Mutating a minibinder against a bacterial VOC family protein

The target is a bacterial VOC family protein, or possibly one domain of it.

Target sequence: MAKAKSHVPEGFQTVVPYFHVDGATRFLAFLRDAFGATETYRSVTPEGKIMHASARIGDSMIEVSDATQQWRAMASAIHLYVPDTDAAYARALGAGATTLYEPADMFYGERSAGVTDPFGNKWYIATHVEDIPPAEMESRQKEFARKQSQQGQQQ

Starting binder sequence: SRERIRELEEELEYVRRQLRRARKTHRDVAREYKAGIKEARAEGDEEAEATLRQVLRRVNKVYKKRIQRLKEAARELEREIAEAEAAL

Predicted structure:
Amino acid sequence: MAKAKSHVPEGFQTVVPYFHVDGATRFLAFLRDAFGATETYRSVTPEGKIMHASARIGDSMIEVSDATQQWRAMASAIHLYVPDTDAAYARALGAGATTLYEPADMFYGERSAGVTDPFGNKWYIATHVEDIPPAEMESRQKEFARKQSQQGQQQ
Amino acid sequence: SRERIRELEEELEYVRRQLRRARKTHRDVAREYKAGIKEARAEGDEEAEATLRQVLRRVNKVYKKRIQRLKEAARELEREIAEAEAAL
Repeated sequence: MAKAKSHVPEGFQTVVPYFHVDGATRFLAFLRDAFGATETYRSVTPEGKIMHASARIGDSMIEVSDATQQWRAMASAIHLYVPDTDAAYARALGAGATTLYEPADMFYGERSAGVTDPFGNKWYIATHVEDIPPAEMESRQKEFARKQSQQGQQQ
Repeated sequence: SRERIRELEEELEYVRRQLRRARKTHRDVAREYKAGIKEARAEGDEEAEATLRQVLRRVNKVYKKRIQRLKEAARELEREIAEAEAAL
């Protein structure tokens, strides 16, 4: 008996997002077109439904299957780090996503955008652009909270 | 006040940066899609060509709206600054 070299299969990581969607083949195409996903495995039923598939986005493996009555489609929320938030946002829209929020510079040193894909998943797209010392981060958080309180006031 | 004008000027600079980034991103991404359309036509891949044209139309529509909104936001800030300066 050949023992595994690791409790995590090669190419995978400890936490693996798993998507149940209506239209897994279309979802895999969306991931390819929006985020450059590379499909690594697919098994299908005779009717052409995805029983299980895997794809890599950046350094992370994700898994996909067509929804069933037992395992219904469900929306997920994914925070996705990419080299260029603006480009990923634009490509996601081209692939059929809709805007949750437009690309913006965040006080905590990220450029971020949000989209909802055609399958209901929320993608918080970000690029880490600034390493902020803890003291400065605390200062920025206080200023952000102050401005939010002022914007909520009516004059 | 002069403090209010400085705040408006900072907001205007931020909006102008967003406008520049939106224009650059739109141009760069559209260029990639147009190149893909050209390649699909050269290969006779009608399905790929049609898909890429739809993608490009979607991106153009969204970015045209975003750019227009950013331009209007900049013009509004310019008017507010001018009004605040006139009140000094």

All structures and outcomes here are computed predictions, with nothing measured in a lab.

The first variant of the starting binder, our parent sequence, is V29M/E32D/R58L. In the parent, Val29 rests on target Ala90, Glu32 forms a salt bridge with target Arg91, and Arg58 lies over target Gly94 and Gly96, hydrogen bonding to the Gly94 backbone. The variant ranks far worse and is dropped. Met29 meets target Ala87 and Arg91, Asp32 has no stable partner, and Leu58 touches target Leu93. The binder shifts, and its Tyr14 and Gln18 lose their hydrogen bonds to the target. That displacement may explain the loss, but no single mutation can be blamed.

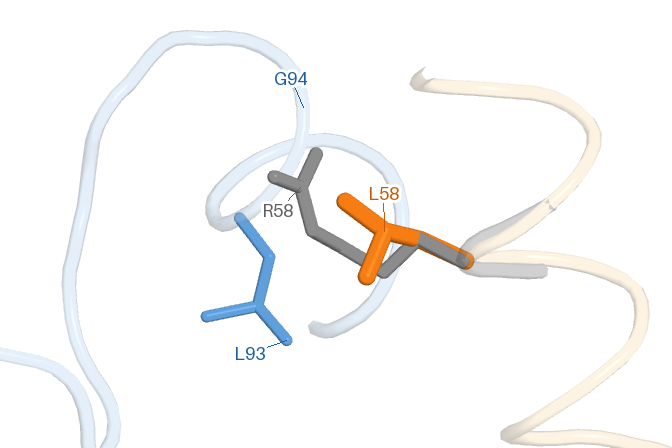
R58L near target Leu93 and Gly94, with the old binder overlaid on the new pose, the old side chain gray, the new one orange and target residues blue. The close-ups each come from a single predicted structure, whose polar contacts are dashed; the text follows the consensus of the predictions, so the two can differ.

Y14F removes a hydroxyl from the binder's first helix, where Tyr14 lies against target Asp105 and hydrogen bonds to its backbone. It ranks far worse. Phe14 keeps the ring but makes no lasting contact, which suggests that the hydroxyl holds the side chain against this target strand.

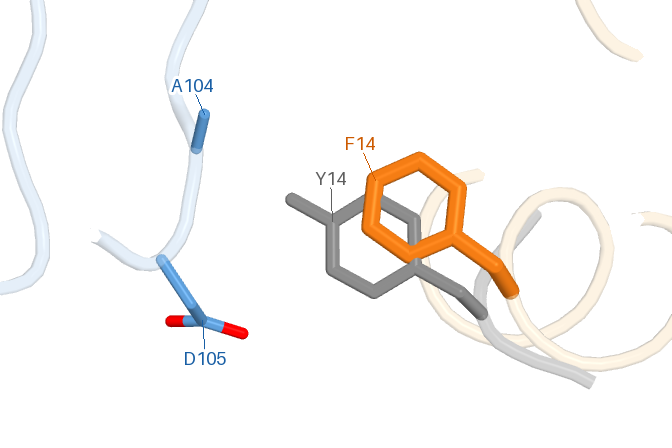
Y14F beside target Ala104 and Asp105.

Y14R/R21M/R58Y replaces the binder's contacts with target Asp105 and the two glycines, along with Arg21, which sits against target Arg111 despite their shared charge. The result ranks far worse, and the binder cannot be placed reliably. Losing Tyr14 could be enough, though the mutations cannot be separated.

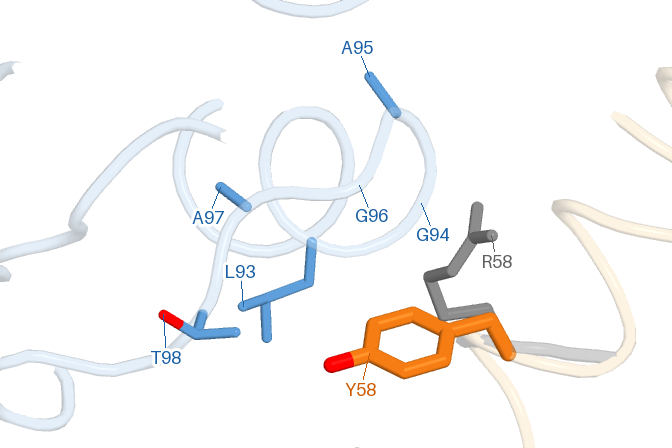
R58Y near target Leu93 through Thr98, with the variant overlaid on the parent's pose.

Y63N alters the binder's second helix, where Tyr63 covers Tyr89 and Ala90 on a target helix. This variant ranks far worse than the parent. The binder takes a different pose, with Asn63 only grazing target Asp86. A small polar amide probably cannot replace the broad surface that a ring offers this largely nonpolar patch.

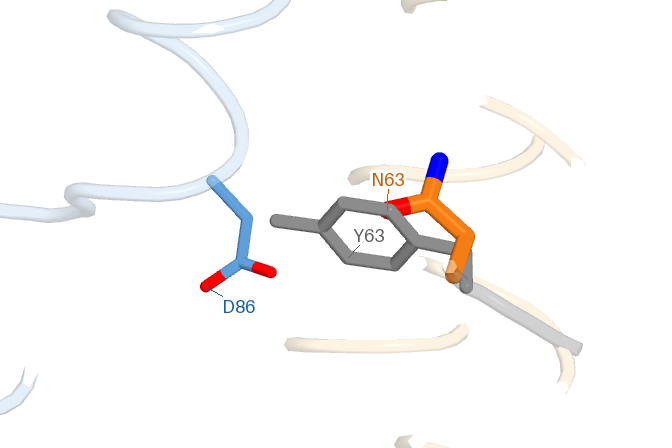
Y63N and target Asp86, with the old binder overlaid on the new pose.

In Y14T/R58K/V62M, changes to Tyr14 and Arg58, the partners of target Asp105 and Gly94, join one at Val62, which touches target Leu93. The combination ranks far worse and yields no trustworthy pose. Threonine has a hydroxyl but is probably too short to put it where tyrosine does, and the other mutations may also contribute.

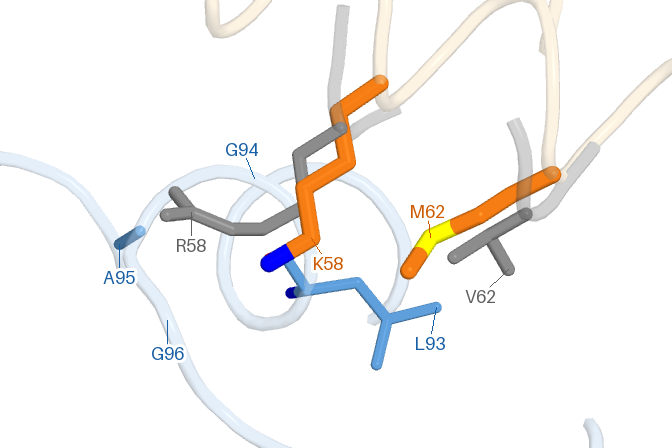
R58K and V62M near target Leu93, Gly94, Ala95 and Gly96.

Q18R changes a glutamine in the first helix that hydrogen bonds to target Arg111. It ranks far worse, with the binder's placement left uncertain. Glutamine's amide oxygen can accept a hydrogen bond from arginine. A second arginine cannot, and it brings another positive charge, so repulsion plausibly replaces a useful interaction.

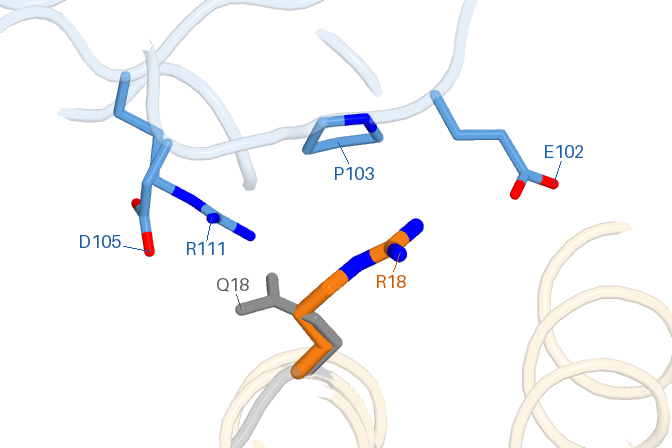
Q18R near target Glu102, Asp105 and Arg111, with the variant overlaid on the parent's pose.

R21H addresses the binder's Arg21, which lies against the like-charged target Arg111. The ranking is about the same, and the parent stays. His21 still rests on Arg111, without the close pairing of positive charges. Either the repulsion costs little or its removal is offset by some other loss.

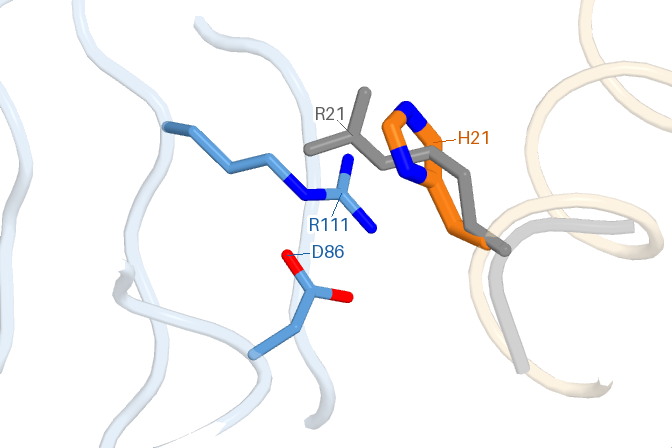
R21H with target Asp86 and Arg111.

E32W/R58M/Y63F changes the binder residues facing target Arg91, the Gly94 backbone, and the Tyr89 and Ala90 patch, respectively. It ranks far worse. No dependable pose emerges, so contacts cannot explain the result. Each mutation removes a polar group, but we cannot tell which removal matters or whether the bulk of tryptophan interferes.

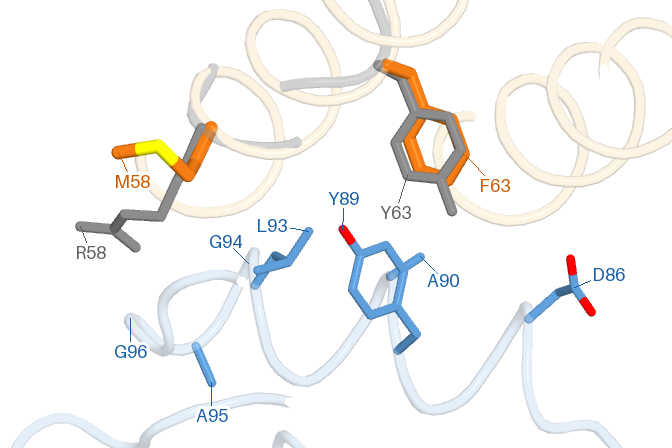
R58M and Y63F near target Tyr89, Ala90, Leu93 and Gly94, with the variant overlaid on the parent's pose.

R69E reverses the charge of Arg69, a second-helix residue that forms a salt bridge with Glu102 in a target loop. The reversal ranks far worse. Glu69 remains close to Glu102, so an attraction becomes a repulsion, the likely cause of the decline.

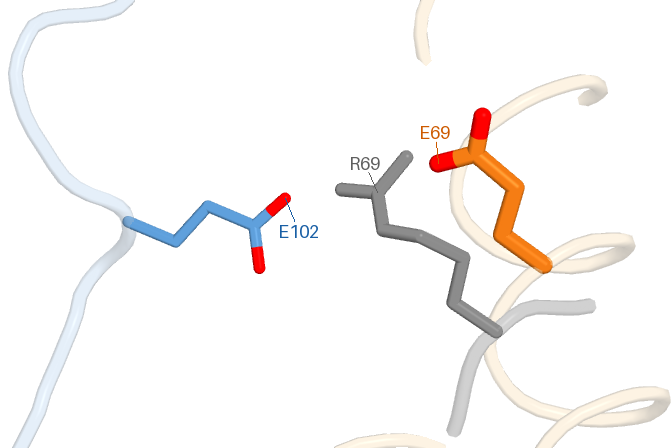
R69E opposite target Glu102.

Y14F/E32M/R69E alters the binder's hydrogen bond to target Asp105 and its salt bridges to target Arg91 and Glu102. This too ranks far worse, without a credible pose. Y14F and R69E are each damaging alone, so the result tells us little about Met32.

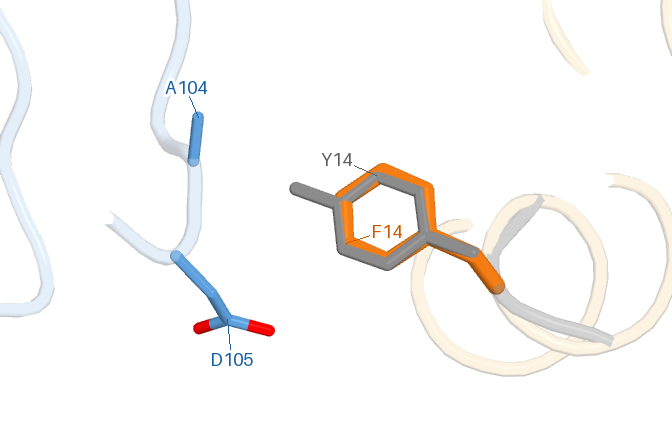
Y14F near target Ala104 and Asp105, with the variant overlaid on the parent's pose.

Y14H/Y33F/V62S changes the partners of target Asp105 and Leu93, plus the binder's Tyr33, which just brushes target Arg91. The variant ranks far worse. In a shifted pose, His14 has no stable contact, Phe33 rests on target Ala90 and Gly94, and Ser62 grazes target Asp86. New hydrogen bonds form to target Asp84 and Thr99, but the binder's Gln18 and Arg21 leave target Arg111. The new contacts apparently do not make up for those lost.

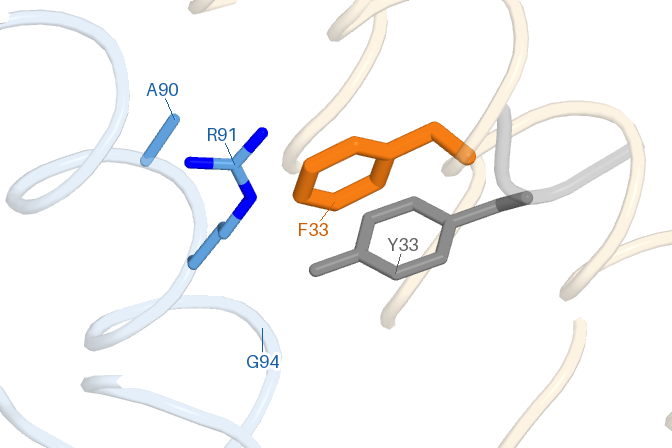
Y33F near target Ala90, Arg91 and Gly94.

R66W replaces a second-helix arginine that lies on target Glu102, forms a salt bridge with it, hydrogen bonds to the backbone of target Pro103, and sits near target Arg111. The variant ranks far better and becomes the parent sequence. Trp66 gives up those polar bonds and lies against both Glu102 and Pro103. Its flat ring probably suits the proline surface, and it removes a positive charge near Arg111, while the binder's Arg69 still pairs with Glu102. A salt bridge, then, is not always the best use of a position.

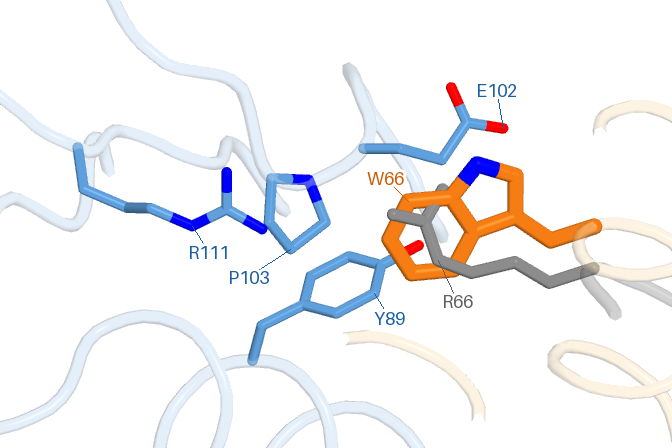
R66W among target Tyr89, Glu102, Pro103 and Arg111.

On this new parent comes I5V/V55Y/K65G. The binder's Val55 touches target Gly94, while Ile5 and Lys65 have no stable target contact. The variant ranks better, and all three mutations are carried forward. Tyr55 covers target Gly94 and Ala95 and reaches target Asp33, resting on it and forming a hydrogen bond. The binder's Val29 also gains contact with target Arg91, and its Val59 with target Ala90. Val5 and Gly65 stay clear of the target, so tyrosine's longer reach is the likeliest explanation, although it is not tested alone.

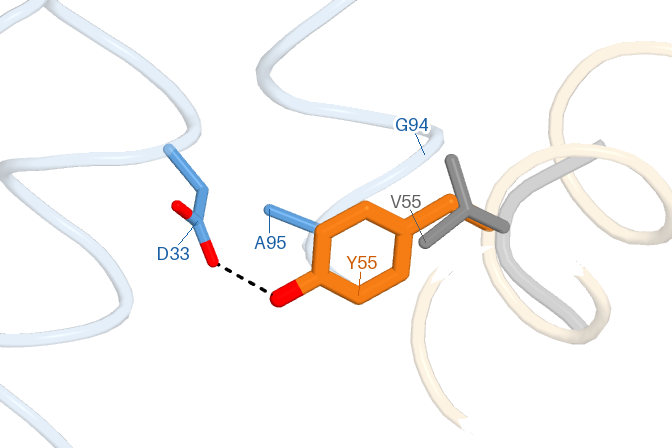
V55Y with target Asp33, Gly94 and Ala95.

R58K, applied to the updated parent, replaces the arginine that spans target Gly94 and Gly96 and bonds to the Gly94 backbone. It ranks about level with the parent and is not kept. Lys58 touches Gly94 but loses the hydrogen bond and Gly96, and the binder's Val29 loses target Arg91. These contacts seem dispensable here. The earlier variants at position 58 all carried other mutations and had a different parent, so they do not show that arginine is required.

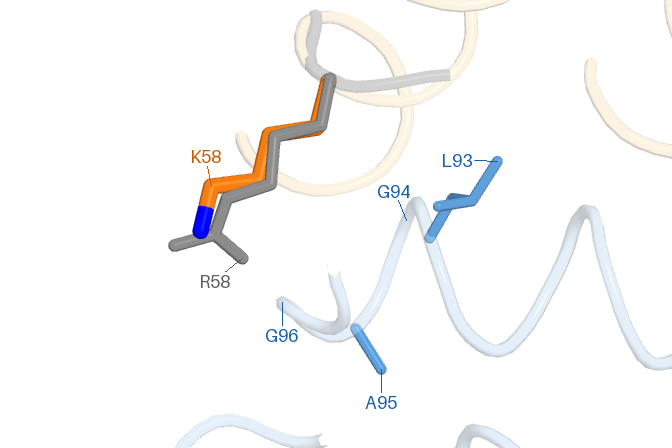
R58K beside target Leu93, Gly94, Ala95 and Gly96.

Y33F removes the hydroxyl from the binder's Tyr33, which now lightly brushes target Ala90, Arg91, Gly94 and Ala95. The ranking hardly moves, and the parent stays. Phe33 settles against Gly94. Unlike the hydroxyl of Tyr14, this one makes no hydrogen bond to the target, which probably explains why it can go.

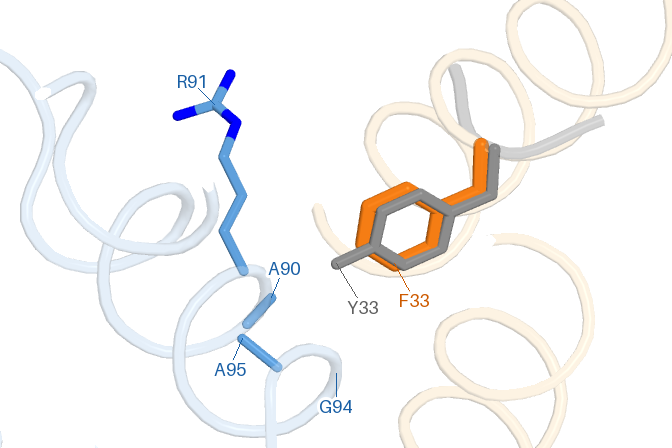
Y33F beside target Ala90, Arg91, Gly94 and Ala95.

E32Q neutralizes the binder's Glu32, the salt-bridge partner of target Arg91. It ranks much like the parent and is not adopted. Gln32 hydrogen bonds to Arg91, while the binder's Val29 loses touch with that residue. The negative charge appears unnecessary in this parent.

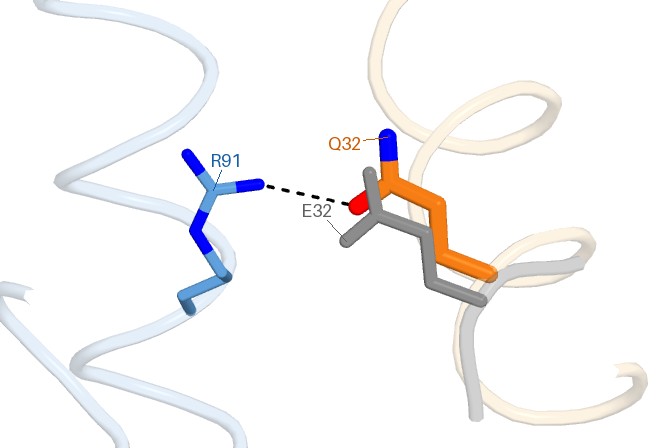
E32Q opposite target Arg91.

E32R puts a positive charge in place of the same glutamate facing target Arg91. Its ranking is essentially unchanged, so the parent stays. Arg32 makes no lasting contact, and the binder's Val29 again loses Arg91. The flexible arginine may simply point away. Since even the hydrogen bond can go, this pairing seems to contribute little here.

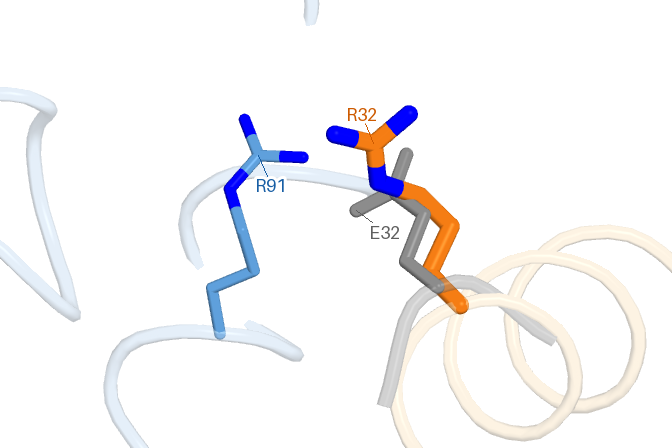
E32R and target Arg91.

The best design overall is the starting binder with I5V/V55Y/K65G/R66W. It ranks far better than the start, and its interface is predicted with confidence.

Final binder sequence: SRERVRELEEELEYVRRQLRRARKTHRDVAREYKAGIKEARAEGDEEAEATLRQYLRRVNKVYKGWIQRLKEAARELEREIAEAEAAL

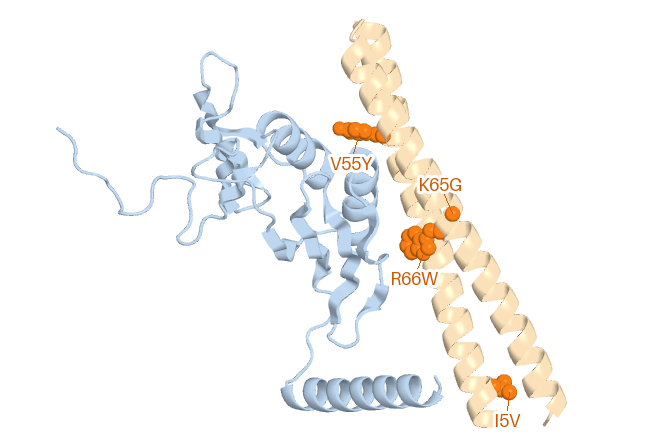
The whole final complex, with the target pale blue, the binder pale orange and side chains that differ from the start as orange spheres.

The predictions favor a binder that holds both the target's Glu102 to Arg111 region and its helix from Asp86 to Ala95. On the first binder helix, they favor Tyr14 to hydrogen bond with the target's Asp105 backbone and Gln18 to accept a hydrogen bond from target Arg111. Binder Arg17 also forms a salt bridge with Asp105 in the final model, though its value is untested.

On the second helix, the predictions favor a large aromatic side chain, tryptophan, at position 66 against target Glu102 and Pro103, with a positive Arg69 to meet Glu102. They favor the ring of Tyr63 over target Tyr89 and Ala90, and probably Tyr55 reaching past target Gly94 to Asp33. Binder Val29, Val59 and Val62 add small nonpolar contacts along the target helix, but none is tested alone.

The changes to avoid, by these predictions, are removing the Tyr14 hydroxyl, placing arginine at position 18, putting a small polar residue such as asparagine at 63, and making 69 acidic. There is more freedom elsewhere in the binder: histidine at 21 is tolerated in the starting design, as are glutamine or arginine at 32, phenylalanine at 33 and lysine at 58, each on its own, in the final one.